The starting design was a nanobody set against a cytochrome c domain-containing protein from Bacteroidota. All structures and binding effects described here were computed, not measured.

Target: MRFIIIVLCGILIFSSCRNKSKQKNDTVSDNMFMAEVSRVYGFKCAICHGKEGVSVIKTAPNLTESQMTLEERIAIIKYGKTSMPPQKDVLDAKTIKGLALYIERFK

Starting nanobody: QVQLVESGGGLVQAGGSLRLSCAASGYTSSILGVGWFRQAPGKEREGVAAMTWIGGFALYADSVKGRFTISRDKGKNTVYLQMDSLKPEDTATYYCAALVDLGGGRFDFHWGQGTQVTVSS

Computed backbone of the complex, before any changes:
Amino acid sequence: MRFIIIVLCGILIFSSCRNKSKQKNDTVSDNMFMAEVSRVYGFKCAICHGKEGVSVIKTAPNLTESQMTLEERIAIIKYGKTSMPPQKDVLDAKTIKGLALYIERFK
Amino acid sequence: QVQLVESGGGLVQAGGSLRLSCAASGYTSSILGVGWFRQAPGKEREGVAAMTWIGGFALYADSVKGRFTISRDKGKNTVYLQMDSLKPEDTATYYCAALVDLGGGRFDFHWGQGTQVTVSS
Repeated sequence: MRFIIIVLCGILIFSSCRNKSKQKNDTVSDNMFMAEVSRVYGFKCAICHGKEGVSVIKTAPNLTESQMTLEERIAIIKYGKTSMPPQKDVLDAKTIKGLALYIERFK
Repeated sequence: QVQLVESGGGLVQAGGSLRLSCAASGYTSSILGVGWFRQAPGKEREGVAAMTWIGGFALYADSVKGRFTISRDKGKNTVYLQMDSLKPEDTATYYCAALVDLGGGRFDFHWGQGTQVTVSS
């Protein structure tokens, strides 16, 4: 009885604090991370694909019309394609996934 | 503010070469990438070459690939377009453009005044 009550009270209190703190920290981290991703898009992508995914050179496809899945887009950013350079050796996997999610917002 | 001034345009015979220059000045630390665009009378402006500022990766329109080369001189904030094997179809006003970081995840193009290239038969 005492061990169960103490564990339940500890779990509930810890879970509530952790969930609230985790949710707040995750929201702030996501906003800061997506701002960083937007800056990376500017540095690496936008000169060819445009600031809103409308290509400035026909050799680069319009991102607004992409039919790719998220996983397919991650792979193309990671490994490159034809004249598009790979990013796997210069960006970490989290940033590459972030770029793929950022690009979804153009559709 | 970023300011761009093109030079090096002129009249050249088909098969000839020209080198365009684009001098960037002002707040050049905000430049993310540069490109060359061209517009012939009665046509829409088209991108010809683009290059990332960091890393120097370049992309070309199919119509100029293998004939045109974009490059930059980091020490002078100058971007070049080497145009070889010129054709009458390359006749246009050529514009330098810079993609500029406006802060807050925003960016936009800033344009030069243009330089005329005329390729005669």

Numbering runs sequentially along each chain, without an antibody scheme. The nanobody lay across a helical stretch of the target and the neighboring loops. Its Leu32 and Ile54 met the target's Phe43, its Leu99 and Phe109 met Ile47, and its Phe107 covered Tyr41, Gly42, Ala46 and Lys51. The binder's Asp108 formed a salt bridge with that lysine, while its CDR2 and framework reached the target's loops around Val56, Thr59 and Pro85.

## Trial 1: T52L

The T52L variant was predicted to bind as well as the starting design. In CDR2, Thr52 had only grazed the target's Phe43, Lys44 and Ile47. The longer leucine settled against Lys44, but the extra contact brought no evident benefit, and threonine stayed.

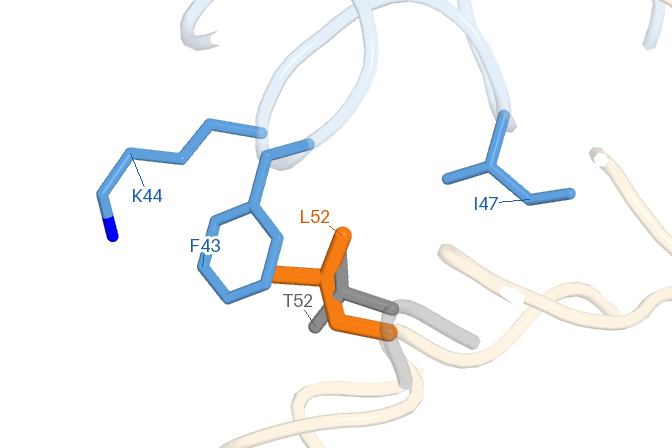
T52L beside the target's Phe43, Lys44 and Ile47, with the old side chain gray, the new one orange and target residues blue. Each close-up shows one of several predicted models, with close polar atoms joined by dashes; only those that persist from model to model count as bonds in the text.

## Trial 2: L32F

L32F was favorable for predicted binding. In CDR1, leucine had rested on the target's Gly42 and Phe43; phenylalanine kept both contacts and also reached Arg39. A broad ring probably suited the flat helix surface that a glycine leaves exposed. This became the working design.

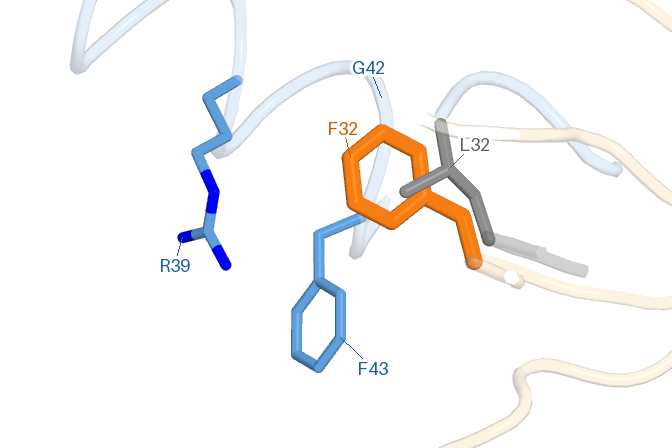
L32F with the target's Arg39, Gly42 and Phe43.

## Trial 3: G33I + F107D

With G33I + F107D, computed binding decreased sharply. No reliable bound arrangement emerged, so the new contacts were unknown. Gly33 in CDR1 had lain just beside the target's Ile47, and Phe107 in CDR3 had covered the patch around Tyr41 and Ala46. Crowding at the first site or a charge on the largely nonpolar second could have been responsible.

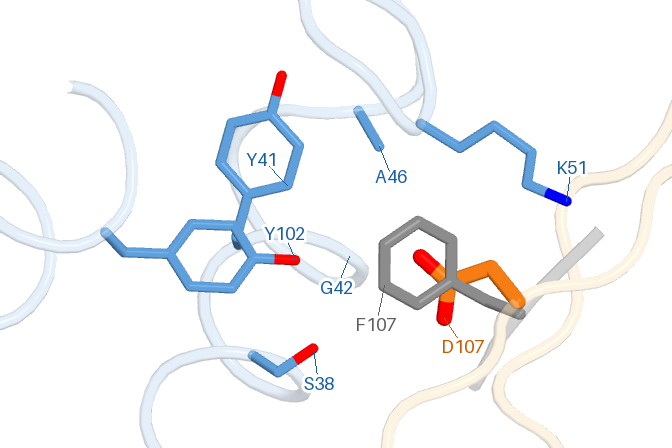
F107D, laid onto the earlier pose, with the target's Tyr41, Gly42, Ala46 and Lys51.

## Trial 4: G33F + D101E

Where G33F + D101E was made, predicted affinity fell steeply. Again the complex could not be placed with confidence. Glutamate preserved the charge with which Asp101 in CDR3 had paired with the target's Arg39, so I suspected the bulky ring replacing Gly33, though neither swap was tested alone.

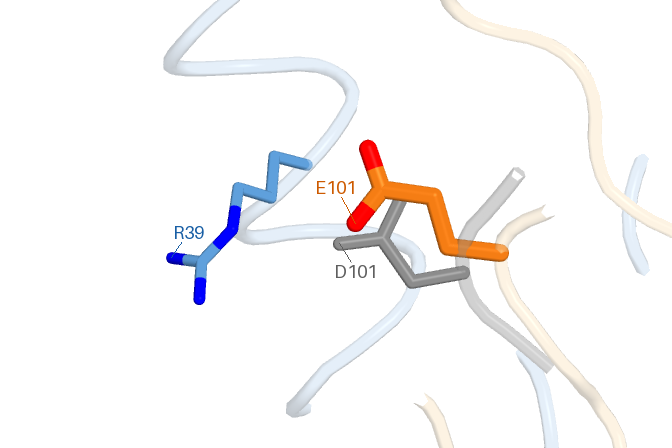
D101E, laid onto the earlier pose, with the target's Arg39.

## Trial 5: F109W

F109W left predicted affinity about unchanged. The larger CDR3 ring lay on the target's Ile47 and Val56, just as phenylalanine had, and the binder's Ala50 gained contact with Ile47. This hydrophobic patch seemed to accept either aromatic, and the working design kept Phe109.

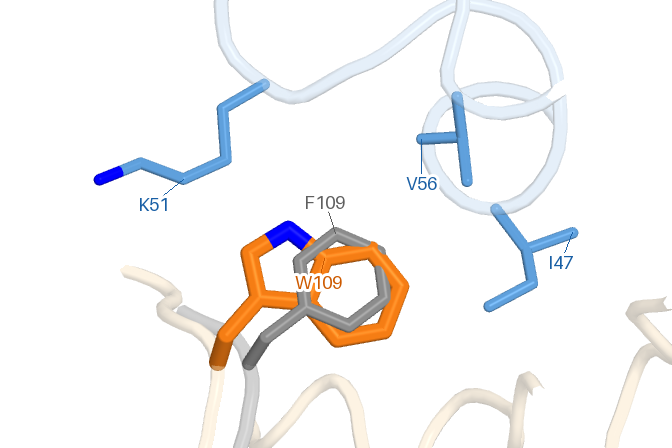
F109W with the target's Ile47, Lys51 and Val56.

## Trial 6: I54D + L59Y

I54D + L59Y was a large loss for modelled binding, and left no dependable structure to inspect. Both swaps were in CDR2, where Ile54 had touched the target's Phe43 and Leu59 had fitted against Cys48, Thr59 and Ala60. Aspartate is a poor partner for an aromatic face, and tyrosine may have been too large for the leucine's site.

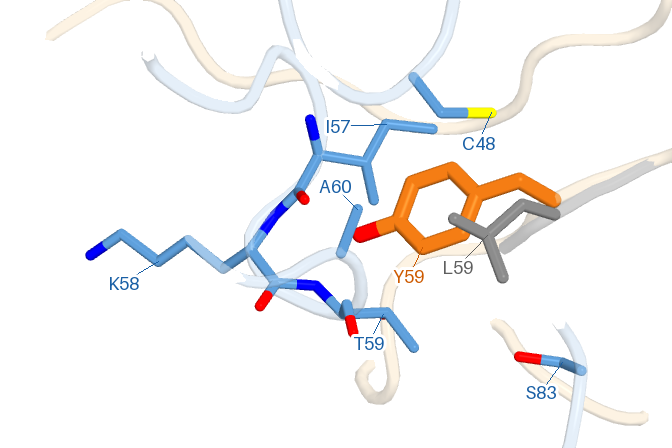
L59Y, laid onto the earlier pose, with the target's Cys48, Thr59 and Ala60.

## Trial 7: V34D + L59I

The V34D + L59I variant was predicted to bind worse than the working design. Ile59, branching closer to the backbone than leucine, kept the target's Thr59 but lost Cys48 and Ala60. Position 34 in CDR1 only skimmed the target's Ile47 before and after, but it usually points into the nanobody core, where a charge could also have been costly.

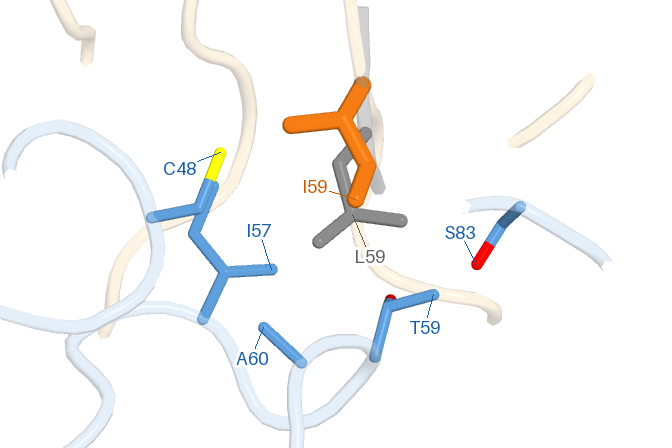
L59I with the target's Cys48, Thr59 and Ala60.

## Trial 8: D101G

D101G had no appreciable effect on computed binding. Glycine gave up the salt bridge to the target's Arg39 and made no lasting contact of its own, while the binder's Ala50 closed on Ile47. The ion pair may have been worth little, as is common where water competes, or its loss was offset. Asp101 stayed.

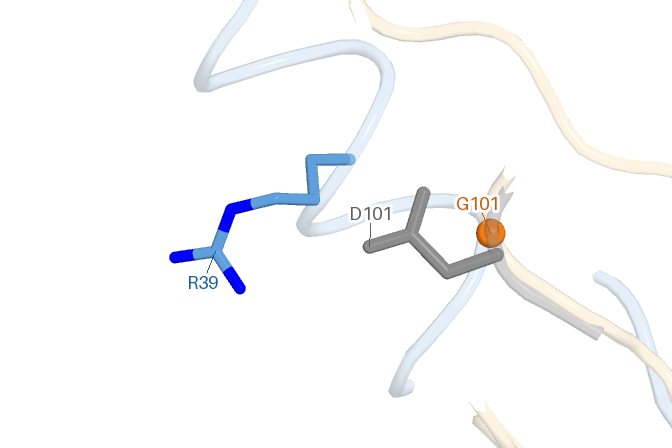
D101G with the target's Arg39.

## Trial 9: A50S + I54S

For A50S + I54S, the prediction was a large decrease in binding. In CDR2, Ala50 had been only lightly engaged, whereas Ser50 pressed against the target's Ile47 and hydrogen-bonded to its backbone. Ser54, however, lost isoleucine's hold on the target's Phe43. Uncovering that ring was the likelier cause, although the serine at 50 may have carried its own cost.

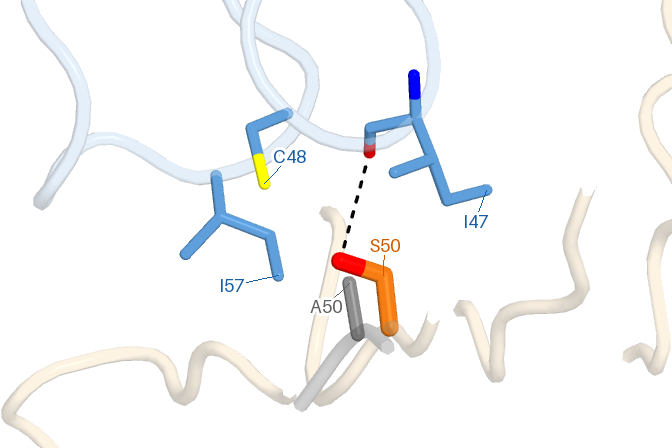
A50S with the target's Ile47, Cys48 and Ile57.

## Trial 10: M51V + D108W

With M51V + D108W, expected affinity dropped. The binder's position 51, in CDR2, stayed marginal to the target's Ile47. In CDR3, Asp108 had both leaned on the target's Lys51 and paired with its charge, while tryptophan scarcely reached it. Losing the salt bridge was a plausible explanation, though an internal effect of the valine remained possible.

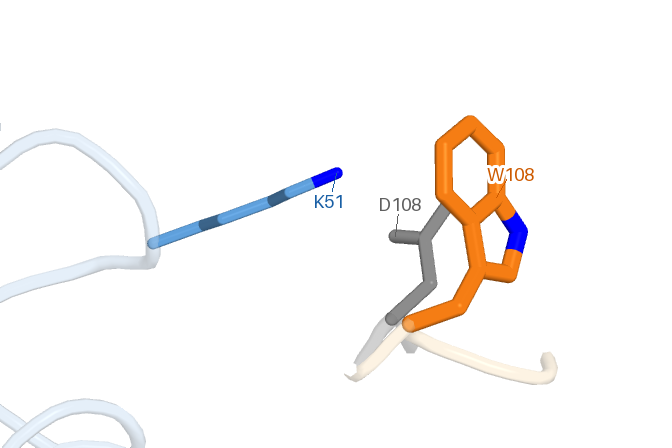
D108W with the target's Lys51.

## Trial 11: T52V

T52V kept predicted affinity about where it was. Valine, close to threonine in shape, brushed the same target residues, Phe43, Lys44 and Ile47, and the binder's Phe57 picked up the target's Ser83. As with leucine, making this position more hydrophobic seemed to offer little, and the swap was not kept.

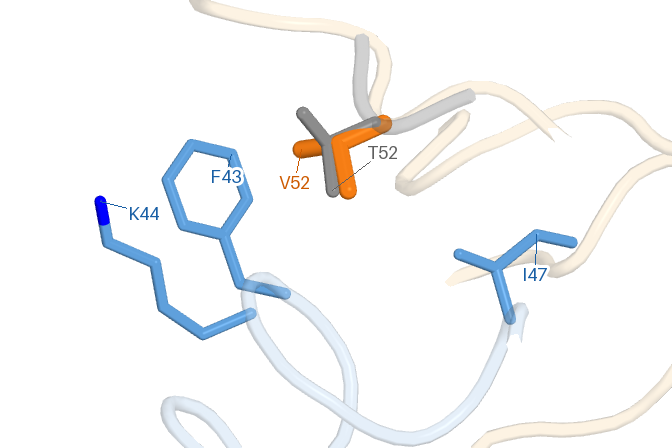
T52V with the target's Phe43, Lys44 and Ile47.

## Trial 12: G33D + F107Y

G33D + F107Y was a heavy loss for predicted binding, with no trustworthy placement of the nanobody. Tyrosine added only a hydroxyl to the ring that had covered the target's Gly42 and Ala46, whereas aspartate put bulk and charge near the target's Ile47. Every replacement of the binder's Gly33 had now coincided with this result, suggesting little room there, though each came with a second swap.

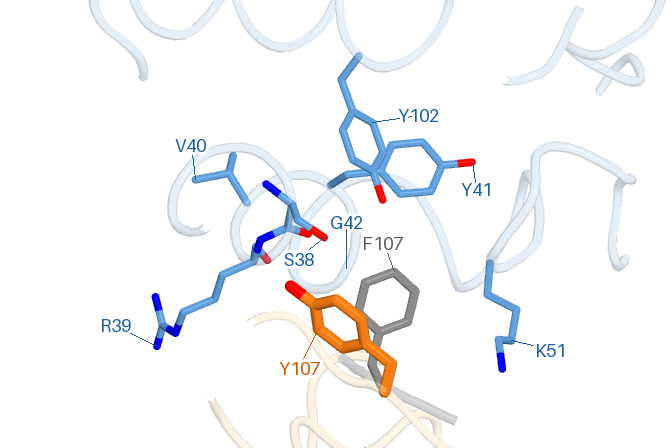
F107Y, laid onto the earlier pose, with the target's Ser38, Tyr41, Gly42 and Lys51.

## Trial 13: G35N + T52Q

The G35N + T52Q variant was predicted to bind better than the working design, and replaced it. Both positions had been in only glancing contact. Now Asn35 in CDR1 lay against the target's Ile47 and hydrogen-bonded to its backbone, while Gln52 bonded to the backbone of Lys44. Amide side chains appeared well suited to these main-chain groups, but their contributions could not be separated.

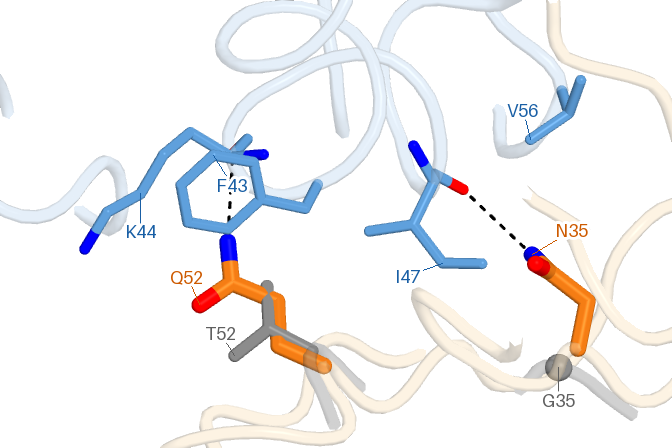
G35N + T52Q with the target's Phe43, Lys44, Ile47 and Val56.

## Trial 14: F32I + N35G

F32I + N35G was unfavorable for computed binding. Ile32 retained the target's Gly42 and Phe43 but no longer reached Arg39, and Gly35 gave up both the packing and the backbone hydrogen bond at the target's Ile47. Either loss could have accounted for the decline.

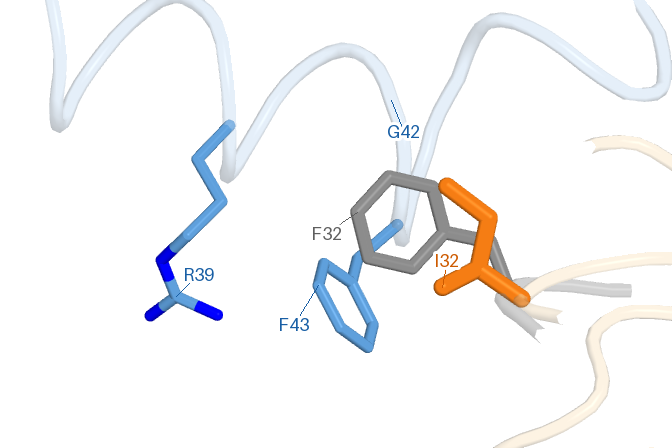
F32I with the target's Arg39, Gly42 and Phe43.

## Trial 15: G55S + F109W

With G55S + F109W, predicted binding increased, and both swaps were carried forward. Position 55 in CDR2 made no persistent target contact as glycine or serine. Phe109 had by now been resting only on the target's Ile47, whereas Trp109 spanned Ile47, Lys51 and Val56.

Nearby, the binder's Asp108 gained packing against Lys51, its Gln52 moved its backbone bond from Lys44 to Phe43, and its Asn35 lost packing on Ile47 but kept the hydrogen bond. Since F109W alone had been neutral earlier, the gain may have depended on the new amides or on an indirect effect of Ser55.

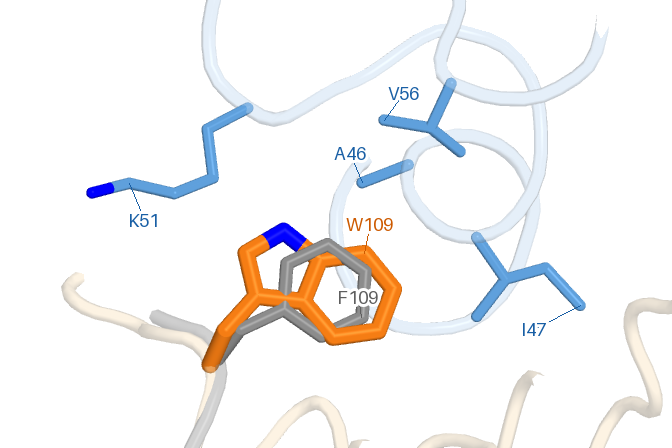
F109W with the target's Ala46, Ile47, Lys51 and Val56.

## Trial 16: F32L + N35G

Where F32L + N35G was made, modelled affinity fell a long way. Leu32 lost the target's Arg39, and Gly35 could not replace the hydrogen bond to Ile47. The binder's Trp109 also came off Lys51, and its Gln52 returned from Phe43 to Lys44. The two reversions seemed to loosen the interface beyond their own sites.

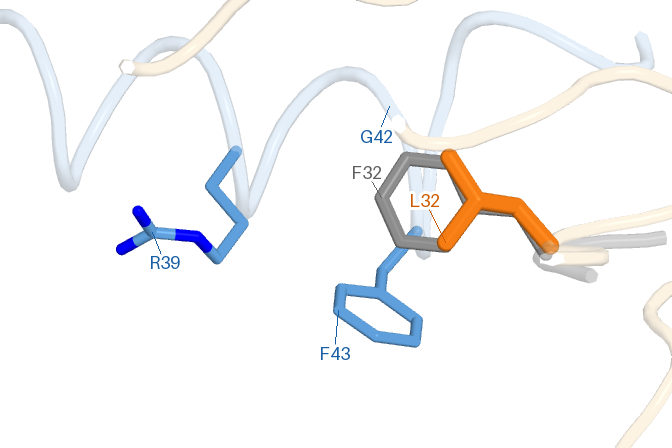
F32L with the target's Arg39, Gly42 and Phe43.

## Trial 17: F32R + D108N

F32R + D108N lowered predicted affinity greatly. Arg32 still touched the target's Phe43 but lost Gly42 and brought a positive charge close to Arg39. Asn108 kept only a hydrogen bond to the target's Lys51 in place of the salt bridge and packing. The binder's Ala50 also left Ile47, and its Gln52 shifted back to Lys44. Both swaps probably worsened the electrostatic match to this basic surface.

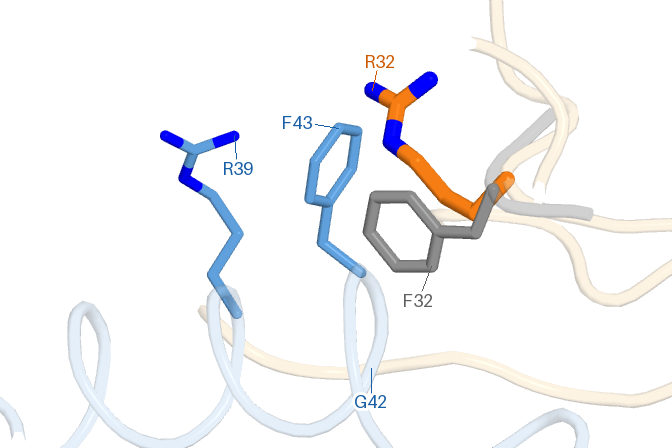
F32R with the target's Arg39, Gly42 and Phe43.

## The final design

The best design overall came from trial 15 and carried L32F + G35N + T52Q + G55S + F109W. It was predicted to bind far better than the start, with a confidently modelled interface.

Final nanobody: QVQLVESGGGLVQAGGSLRLSCAASGYTSSIFGVNWFRQAPGKEREGVAAMQWISGFALYADSVKGRFTISRDKGKNTVYLQMDSLKPEDTATYYCAALVDLGGGRFDWHWGQGTQVTVSS

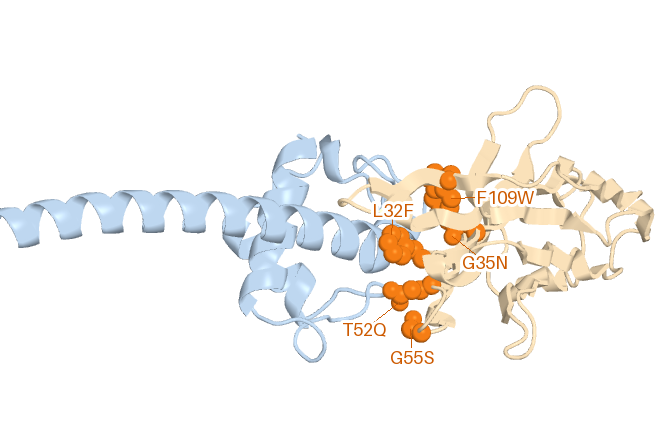
The whole final complex, with the target pale blue, the binder pale orange and side chains that differ from the start shown as orange spheres.

## What this target wants

The predictions favored hydrophobic cover over the target's Gly42, Phe43, Ala46 and Ile47. On the binder, that meant phenylalanine at 32, the only gain traced to a single swap, together with Ile54, Phe107 and an aromatic at 109, tryptophan in the best design. Leu59 suited the site by the target's Cys48 and Thr59. Amides at binder positions 35 and 52 were favored as a pair, bonding to the target's backbone. An acid at 108 facing the target's Lys51 appeared worth keeping, whereas the one at 101 was dispensable when tested.

The predictions argued against replacing the binder's Gly33, putting polar residues at 54 or charges at 34 and 107, reshaping Leu59, and bringing positive charge near the target's Arg39. Those cautions all came from paired swaps, so each remains an inference.